# Shaping a minibinder against a Halobacteriovorax AIG2-like protein

How can a small helical protein cover greasy side chains while satisfying the charges beside them? That is the problem posed by this site on a gamma-glutamylcyclotransferase AIG2-like domain-containing protein from Halobacteriovorax, where aromatic-rich helices adjoin acidic loops. All structures and binding effects here are computed, not measured.

Target sequence: MKIFVFGSLLSQDVLNIVLGENHIRLDKLPIKEISNFQAYYVENEDYPMLVEKEYEVLSGKVITIDNKEHLDRLTHYEGEENPLKIISADDSLYAFLADSTLTPSPKKWDLNNWLQSPAYKDFLERVKKFMSQIELGLDNW

Starting binder, 66 residues: GVLDTEASRIQYRRLRPKVEKMLRKGLSAEEIVDHMLLFRNAPIAAVILADLRSDPEYGPLIEANA

This is the structural model for those sequences.
Amino acid sequence: MKIFVFGSLLSQDVLNIVLGENHIRLDKLPIKEISNFQAYYVENEDYPMLVEKEYEVLSGKVITIDNKEHLDRLTHYEGEENPLKIISADDSLYAFLADSTLTPSPKKWDLNNWLQSPAYKDFLERVKKFMSQIELGLDNW
Amino acid sequence: GVLDTEASRIQYRRLRPKVEKMLRKGLSAEEIVDHMLLFRNAPIAAVILADLRSDPEYGPLIEANA
């Protein structure tokens, strides 16, 4: 399964914590652009949401997920508020697309800005704690 | 309040079975909230735990896991 990633998962450290053992090297993947989508900060929050937005273009990367454990971990990380959806049938490309429970702010997501923000400094420890829920047998669905 | 919006009430309903499951696995209320610090879920989890304190099935688990 090919999944477009655009947000916090473009940090190799975050991706490794979310997936566990993996062989994905983000720095070896080409930039992918998708049309008619944009990422915004969630209203009053420091993390992003992906929405359909006519005439917008968004850059990210495509990761290949063929392991059920990795897919379950990604689904847990993204939560029910970002369901996995096909965004290009011709390319067989999926993304975690925000549902109606998330409200976008007017501010476009900026990965480099986020990586330099205070919100990121402790994020790695918080995502480790969040992902440890998988060991408890938690089911997001 | 934390549940003033329809979106937060939907999230409450999504998270409540997960909080209940964490209690059954032996997590304390403090540990559950700590697991929810990422993203916006911790305030909603706290409300769920407050509601569950009077629940005949889960209230005793909150006390036992403390």
């Amino acid at each position: 399964m090919k999944i477009f990633v655009f947000g916090s998962l473009l940090s190799q450290d975050v991706l490794n914590i979310v997936l566990g053992e993996n062989h994905i090297r983000l720095d070896k993947l080409p930039i992918k652009e998708i049309s008619n989508f944009q990422a915004y900060y969630v209203e009053n929050e420091d993390y992003p949401m992906l929405v359909e937005k006519e005439y917008e273009v968004l850059s990210g990367k495509v990761i290949t997920i063929d392991n059920k454990e990795h897919l379950d971990r990604l689904t847990h990380y993204e939560g029910e508020e970002n369901p996995l959806k096909i965004i290009s049938a011709d390319d067989s490309l999926y993304a975690f697309l925000a549902d109606s429970t998330l409200t976008p702010s007017p501010k476009k997501w900026d990965l480099n800005n986020w990586l330099q923000s205070p919100a990121y400094k402790d994020f790695l420890e918080r995502v480790k704690k969040f992902m440890s829920q998988i060991e408890l047998g938690l089911d997001n669905w | 309040g934390v549940l003033d919006t329809e979106a937060s009430r939907i999230q409450y309903r999504r998270l409540r079975p997960k909080v209940e499951k964490m209690l059954r696995k032996g997590l304390s209320a403090e540990e559950i909230v700590d697991h929810m610090l990422l993203f916006r879920n911790a305030p909603i989890a706290a409300v769920i735990l407050a509601d569950l304190r009077s629940d005949p099935e889960y209230g005793p688990l909150i006390e036992a896991n403390a």

Every mutation is in the binder, and each mutant is compared with the incumbent, the best design so far.

## 1. H35M

Would H35M bind better or worse than the starting design?

Result: Better, by prediction, and it becomes the incumbent. In helix 2, histidine packs on target K129 and Q133 and hydrogen-bonds to the K129 backbone. Methionine gives up K129, keeps Q133 and reaches L136, whose greasy surface probably suits a flexible, nonpolar chain.

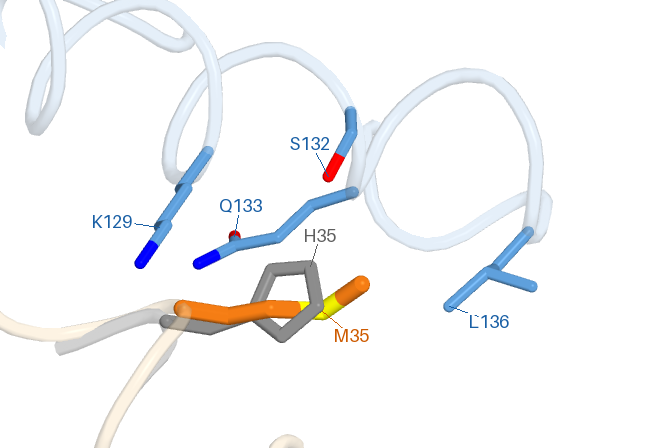
H35M near target K129, Q133 and L136, with the old side chain gray, the new orange and target residues blue. The close-ups each come from a single predicted structure, whose polar contacts are dashed; the text goes by what most predictions agree on, which may be fewer bonds.

## 2. L27F

Suppose L27F is swapped in. Is that an upgrade?

Result: No, a predicted downgrade. This loop leucine rests on target L136. Phenylalanine also reaches L138, as does binder M35, so the extra contacts leave the decline unexplained.

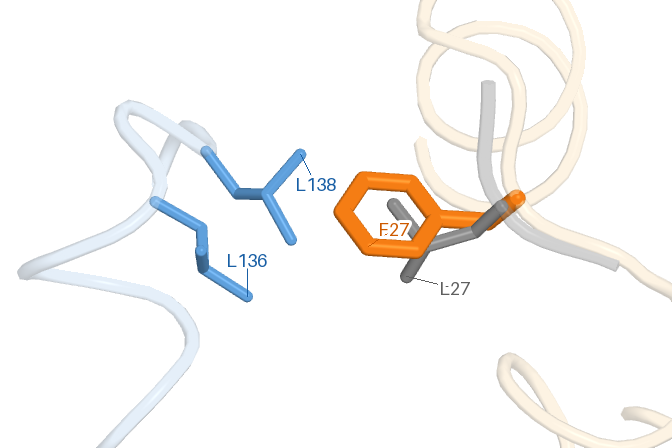
L27F beside target L136 and L138.

## 3. R14K

How would you characterise the effect of R14K?

Result: Unfavourable: modelled binding suffers. From helix 1, arginine forms a salt bridge with target D99 and a hydrogen bond with T101. Lysine loses both and pairs with E80 instead. Arginine's broad, branched tip may serve several partners better than a single amine does.

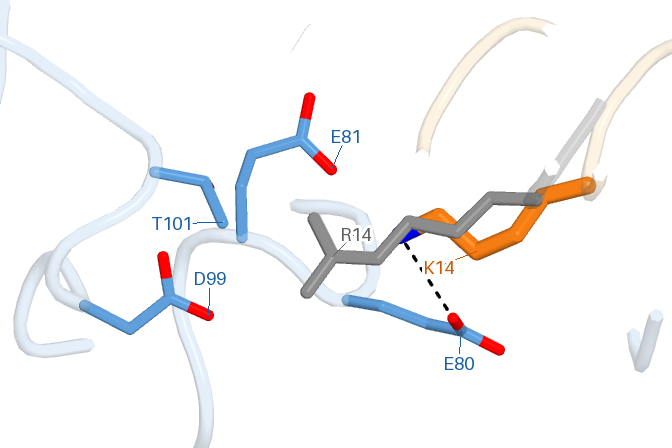
R14K among target E80, D99 and T101.

## 4. Q11E

Does Q11E bind better or worse than the incumbent?

Result: Far worse, by prediction. The helix 1 glutamine only grazes target E81, and the mutant cannot be placed reliably on the target. Repulsion between neighbouring acids is a plausible cause.

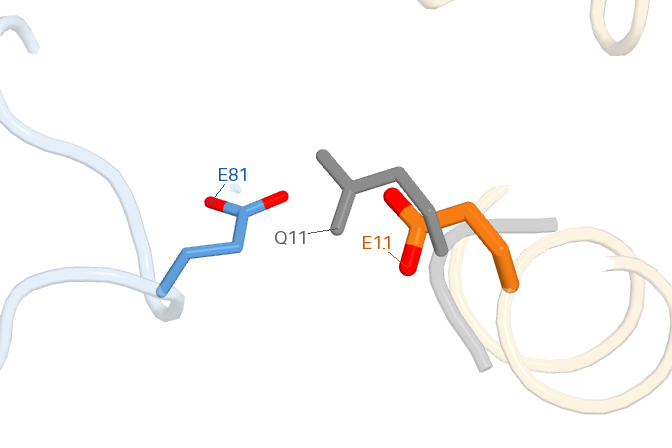
Q11E near target E81.

## 5. M22L and L27M

Would swapping in M22L and L27M be an upgrade?

Result: No, a computed downgrade. In helix 1, residue 22 trades target Q133 for W141 while keeping L138. Residue 27 loosens its hold on L136, and binder M35 loses its backbone hydrogen bond to Q133. Either mutation could be responsible.

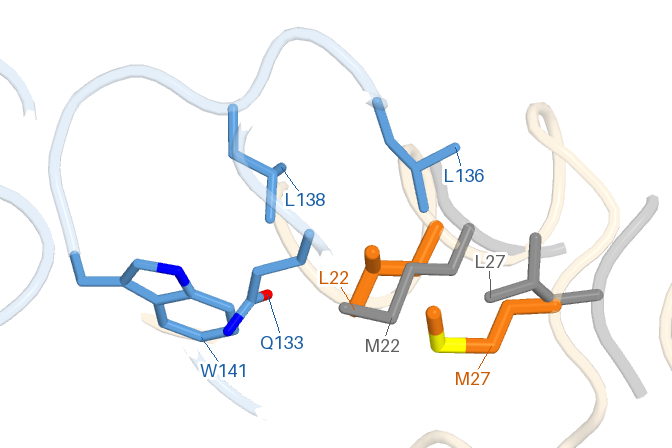
M22L and L27M around target Q133, L136, L138 and W141.

## 6. A7L and L37Y

What effect do A7L and L37Y have?

Result: An unfavourable one on predicted binding. In helix 1, leucine adds target L102 to alanine's contact with T101. In the loop, tyrosine keeps residue 37's packing on target R126 and adds a hydrogen bond. These gains do not account for the outcome.

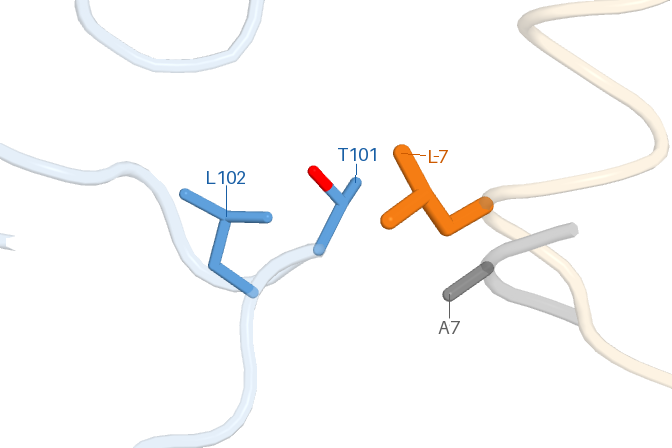
A7L beside target T101 and L102.

## 7. R40L

Is R40L expected to bind better or worse?

Result: Worse than the incumbent, as modelled. Both side chains pack on target E45 from helix 3, but leucine loses the hydrogen bond to the T101 backbone. Removing a positive hydrogen-bond donor beside acidic loops is the likely cost.

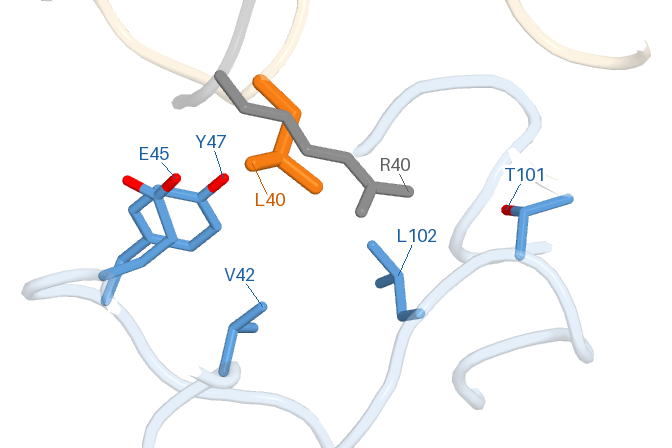
R40L near target E45, Y47 and T101.

## 8. M22L and M36N

Suppose M22L comes with M36N. Is that an upgrade?

Result: No, more of a wash in predicted binding, so the incumbent stays. Residue 22 goes from packing on target Q133 and L138 to brushing Q133 and L136. Loop residue 36 turns a faint contact with Q133 into a hydrogen bond. The changes may offset each other.

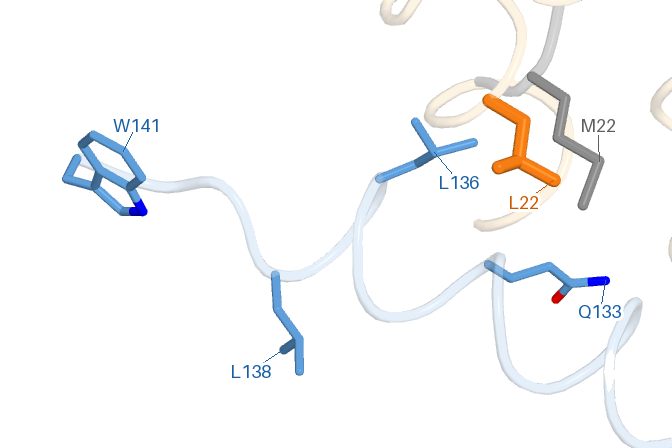
M22L near target Q133, L136 and L138.

## 9. M35N

How does M35N affect binding?

Result: Unfavourably, by computation. Asparagine hydrogen-bonds to target Q133 and packs on K129, but no longer reaches L136. Like the original histidine, it is polar and misses that leucine, suggesting that nonpolar reach matters here.

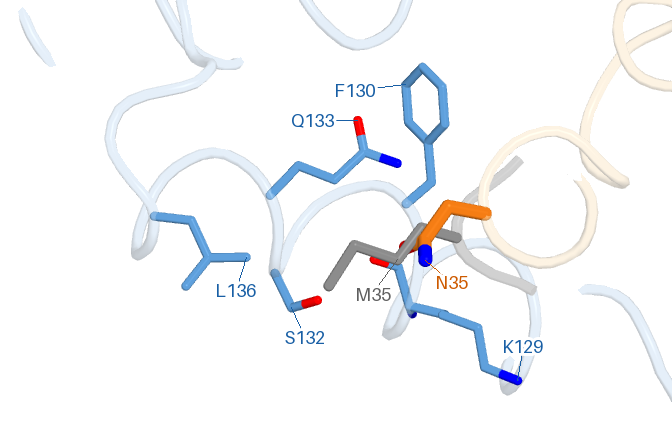
M35N among target K129, Q133 and L136.

## 10. D34S and F39W

Would D34S with F39W bind better or worse?

Result: Far better, by prediction, and both enter the incumbent. Serine in helix 2 surrenders aspartate's salt bridge with target K129. In helix 3, tryptophan keeps packing on Y47 and Y77, trades F123 for F130 and hydrogen-bonds to the Y77 backbone. Its larger ring and NH group plausibly suit this aromatic patch, though neither mutation is tested alone.

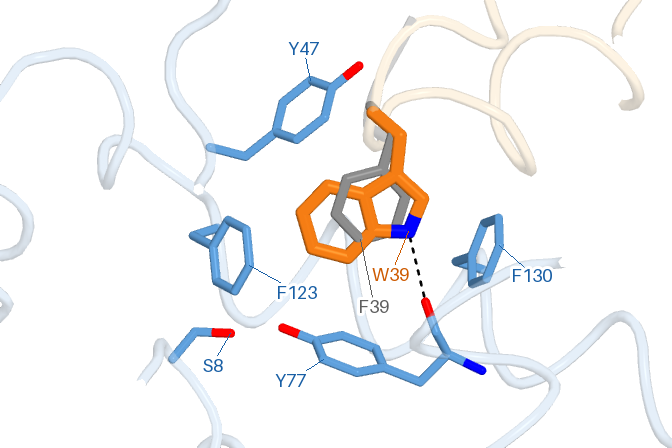
F39W among target Y47, Y77, F123 and F130.

## 11. R14K and L27Y

Is swapping in R14K and L27Y an upgrade?

Result: No, a large predicted downgrade. In the incumbent, R14 forms salt bridges with target E80 and D99, and L27 rests on L136. The mutant has no dependable pose, so its contacts cannot be read.

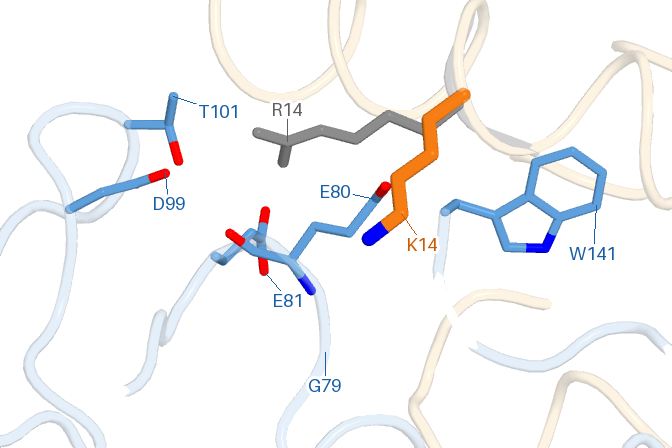
R14K laid onto the earlier design's pose, near target E80, D99 and T101.

## 12. Q11R and L27M

How would you characterise Q11R with L27M?

Result: Very unfavourable for modelled binding. Arginine turns a glancing contact with target E81 into a salt bridge, while methionine again only skims L136. The new charge pair does not rescue this combination, and the blame cannot be divided.

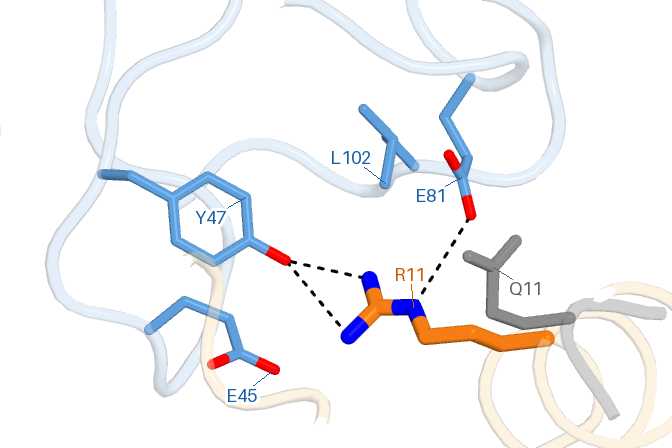
Q11R near target E45, Y47 and E81.

## 13. R14M and L37W

Does R14M with L37W bind better or worse?

Result: Far worse, by computation. Methionine still packs on target E80 but, being uncharged, loses the salt bridges to E80 and D99. Tryptophan keeps residue 37's packing on R126 but loses its backbone hydrogen bond there. Both losses may contribute.

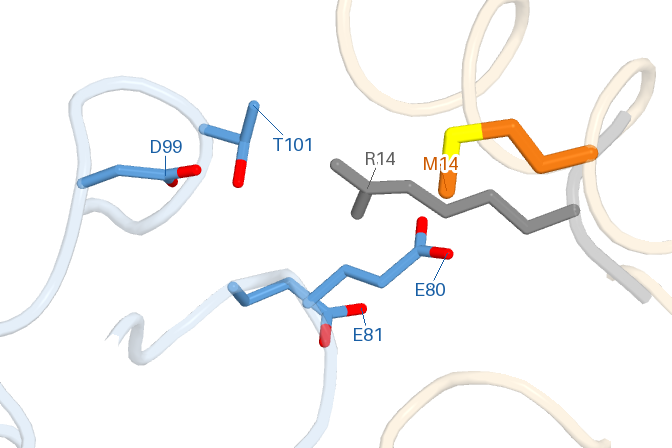
R14M among target E80, D99 and T101.

## 14. M36L

Suppose M36L is swapped in. Is that an upgrade?

Result: No, a predicted downgrade. Methionine lightly touches target F130 and Q133, and leucine only Q133. Such marginal contacts explain little; the branched side chain might sit less well in the binder's loop.

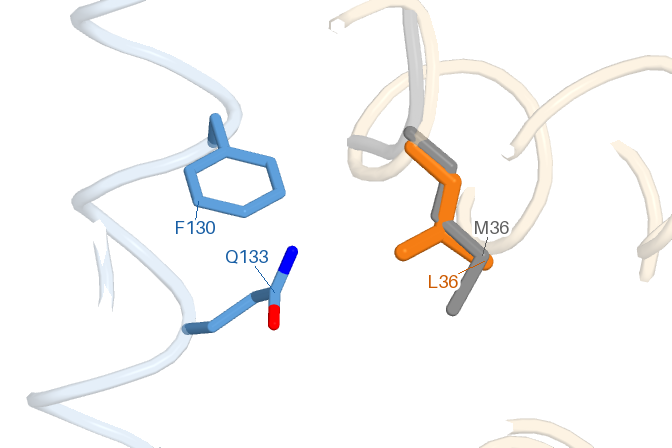
M36L beside target F130 and Q133.

## 15. P17W and M35E

What effect do P17W and M35E have?

Result: A strongly unfavourable one on predicted binding, with no trustworthy pose. P17, in helix 1, has no lasting target contact, whereas M35 packs on target S132 and L136. A charge against that leucine could be costly, but so could replacing proline with a bulky ring.

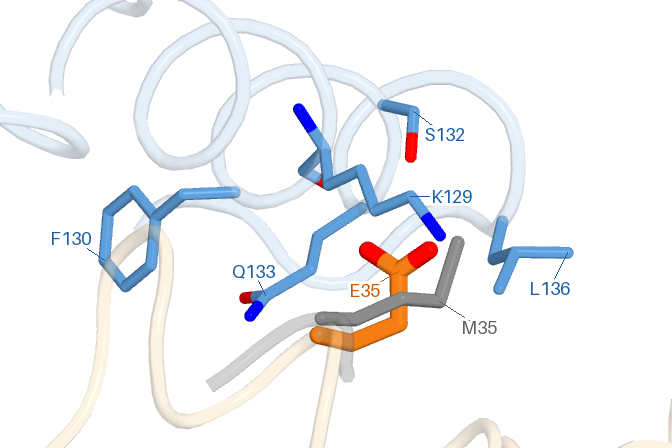
M35E laid onto the earlier design's pose, near target S132, Q133 and L136.

## 16. L27E

Would L27E bind better or worse?

Result: Far worse, as modelled. Glutamate only brushes target Q133 and L136, and binder M35 loses its contacts with S132, Q133 and L136. A charge here seems to unsettle the nonpolar cluster that residues 27 and 35 form around L136.

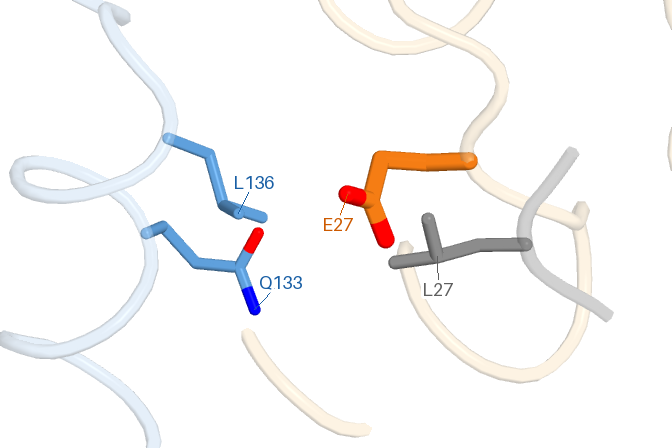
L27E beside target Q133 and L136.

## 17. L38S and P43A

Would swapping in L38S and P43A be an upgrade?

Result: Yes, a predicted upgrade, and both are kept. Loop residue L38 packs on target Y77, F123, R126, V127 and F130, whereas serine packs on Y47. The pose shifts, and binder L37 takes over that patch, while W39 leaves Y47 and Y77 for E45 and R126. Residue 43, in helix 3, has no steady contact either way, though removing proline may free the backbone. The mutations' separate shares are unknown.

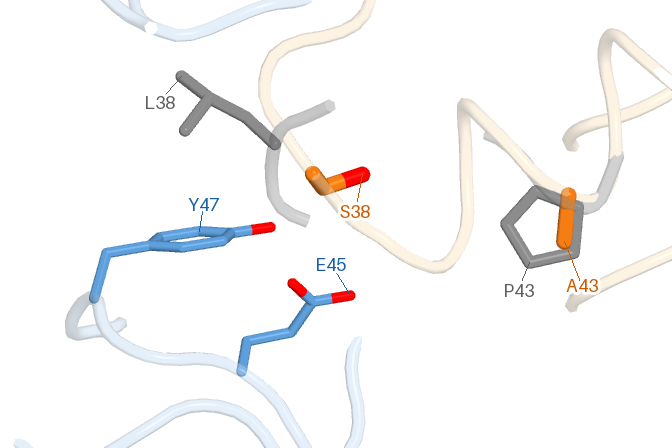
L38S and P43A near target E45 and Y47, with the earlier binder laid onto the mutant's pose.

## What does this target want?

The best design carries D34S, H35M, L38S, F39W and P43A. It has a confidently modelled interface and is predicted to bind far better than the start.

Final binder: GVLDTEASRIQYRRLRPKVEKMLRKGLSAEEIVSMMLSWRNAAIAAVILADLRSDPEYGPLIEANA

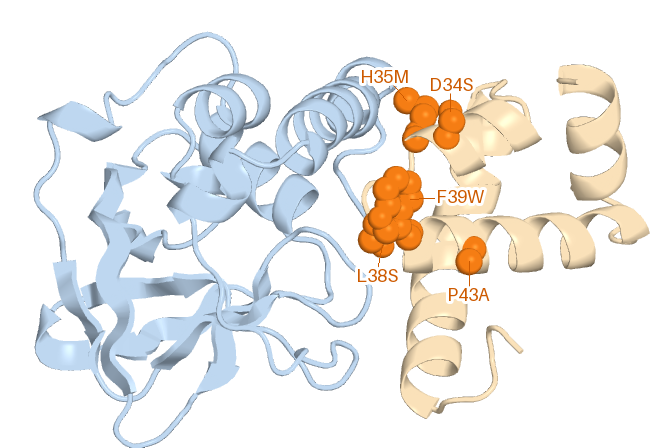
The final complex, with the target pale blue, the binder pale orange and side chains that differ from the start as orange spheres.

The predictions favor nonpolar cover for the target's hydrophobic patches: leucine at binder position 27 against target L136, methionine at 35 along the helix bearing Q133, and a leucine, finally L37, against Y77, F123, V127 and F130. Tryptophan at 39 and serines at 34 and 38 belong to favored pairs of mutations, without individual proof.

Toward the target's acidic loops, the predictions favor hydrogen-bond donors: binder R14 for D99 and T101, R40 for the T101 backbone, and Q11 for E81.

They disfavor acids at binder positions 11 and 27, polar residues at 35, an aromatic ring at 27 and replacing either arginine. Added contacts alone are a poor guide, since several mutants gain them and still lose predicted binding.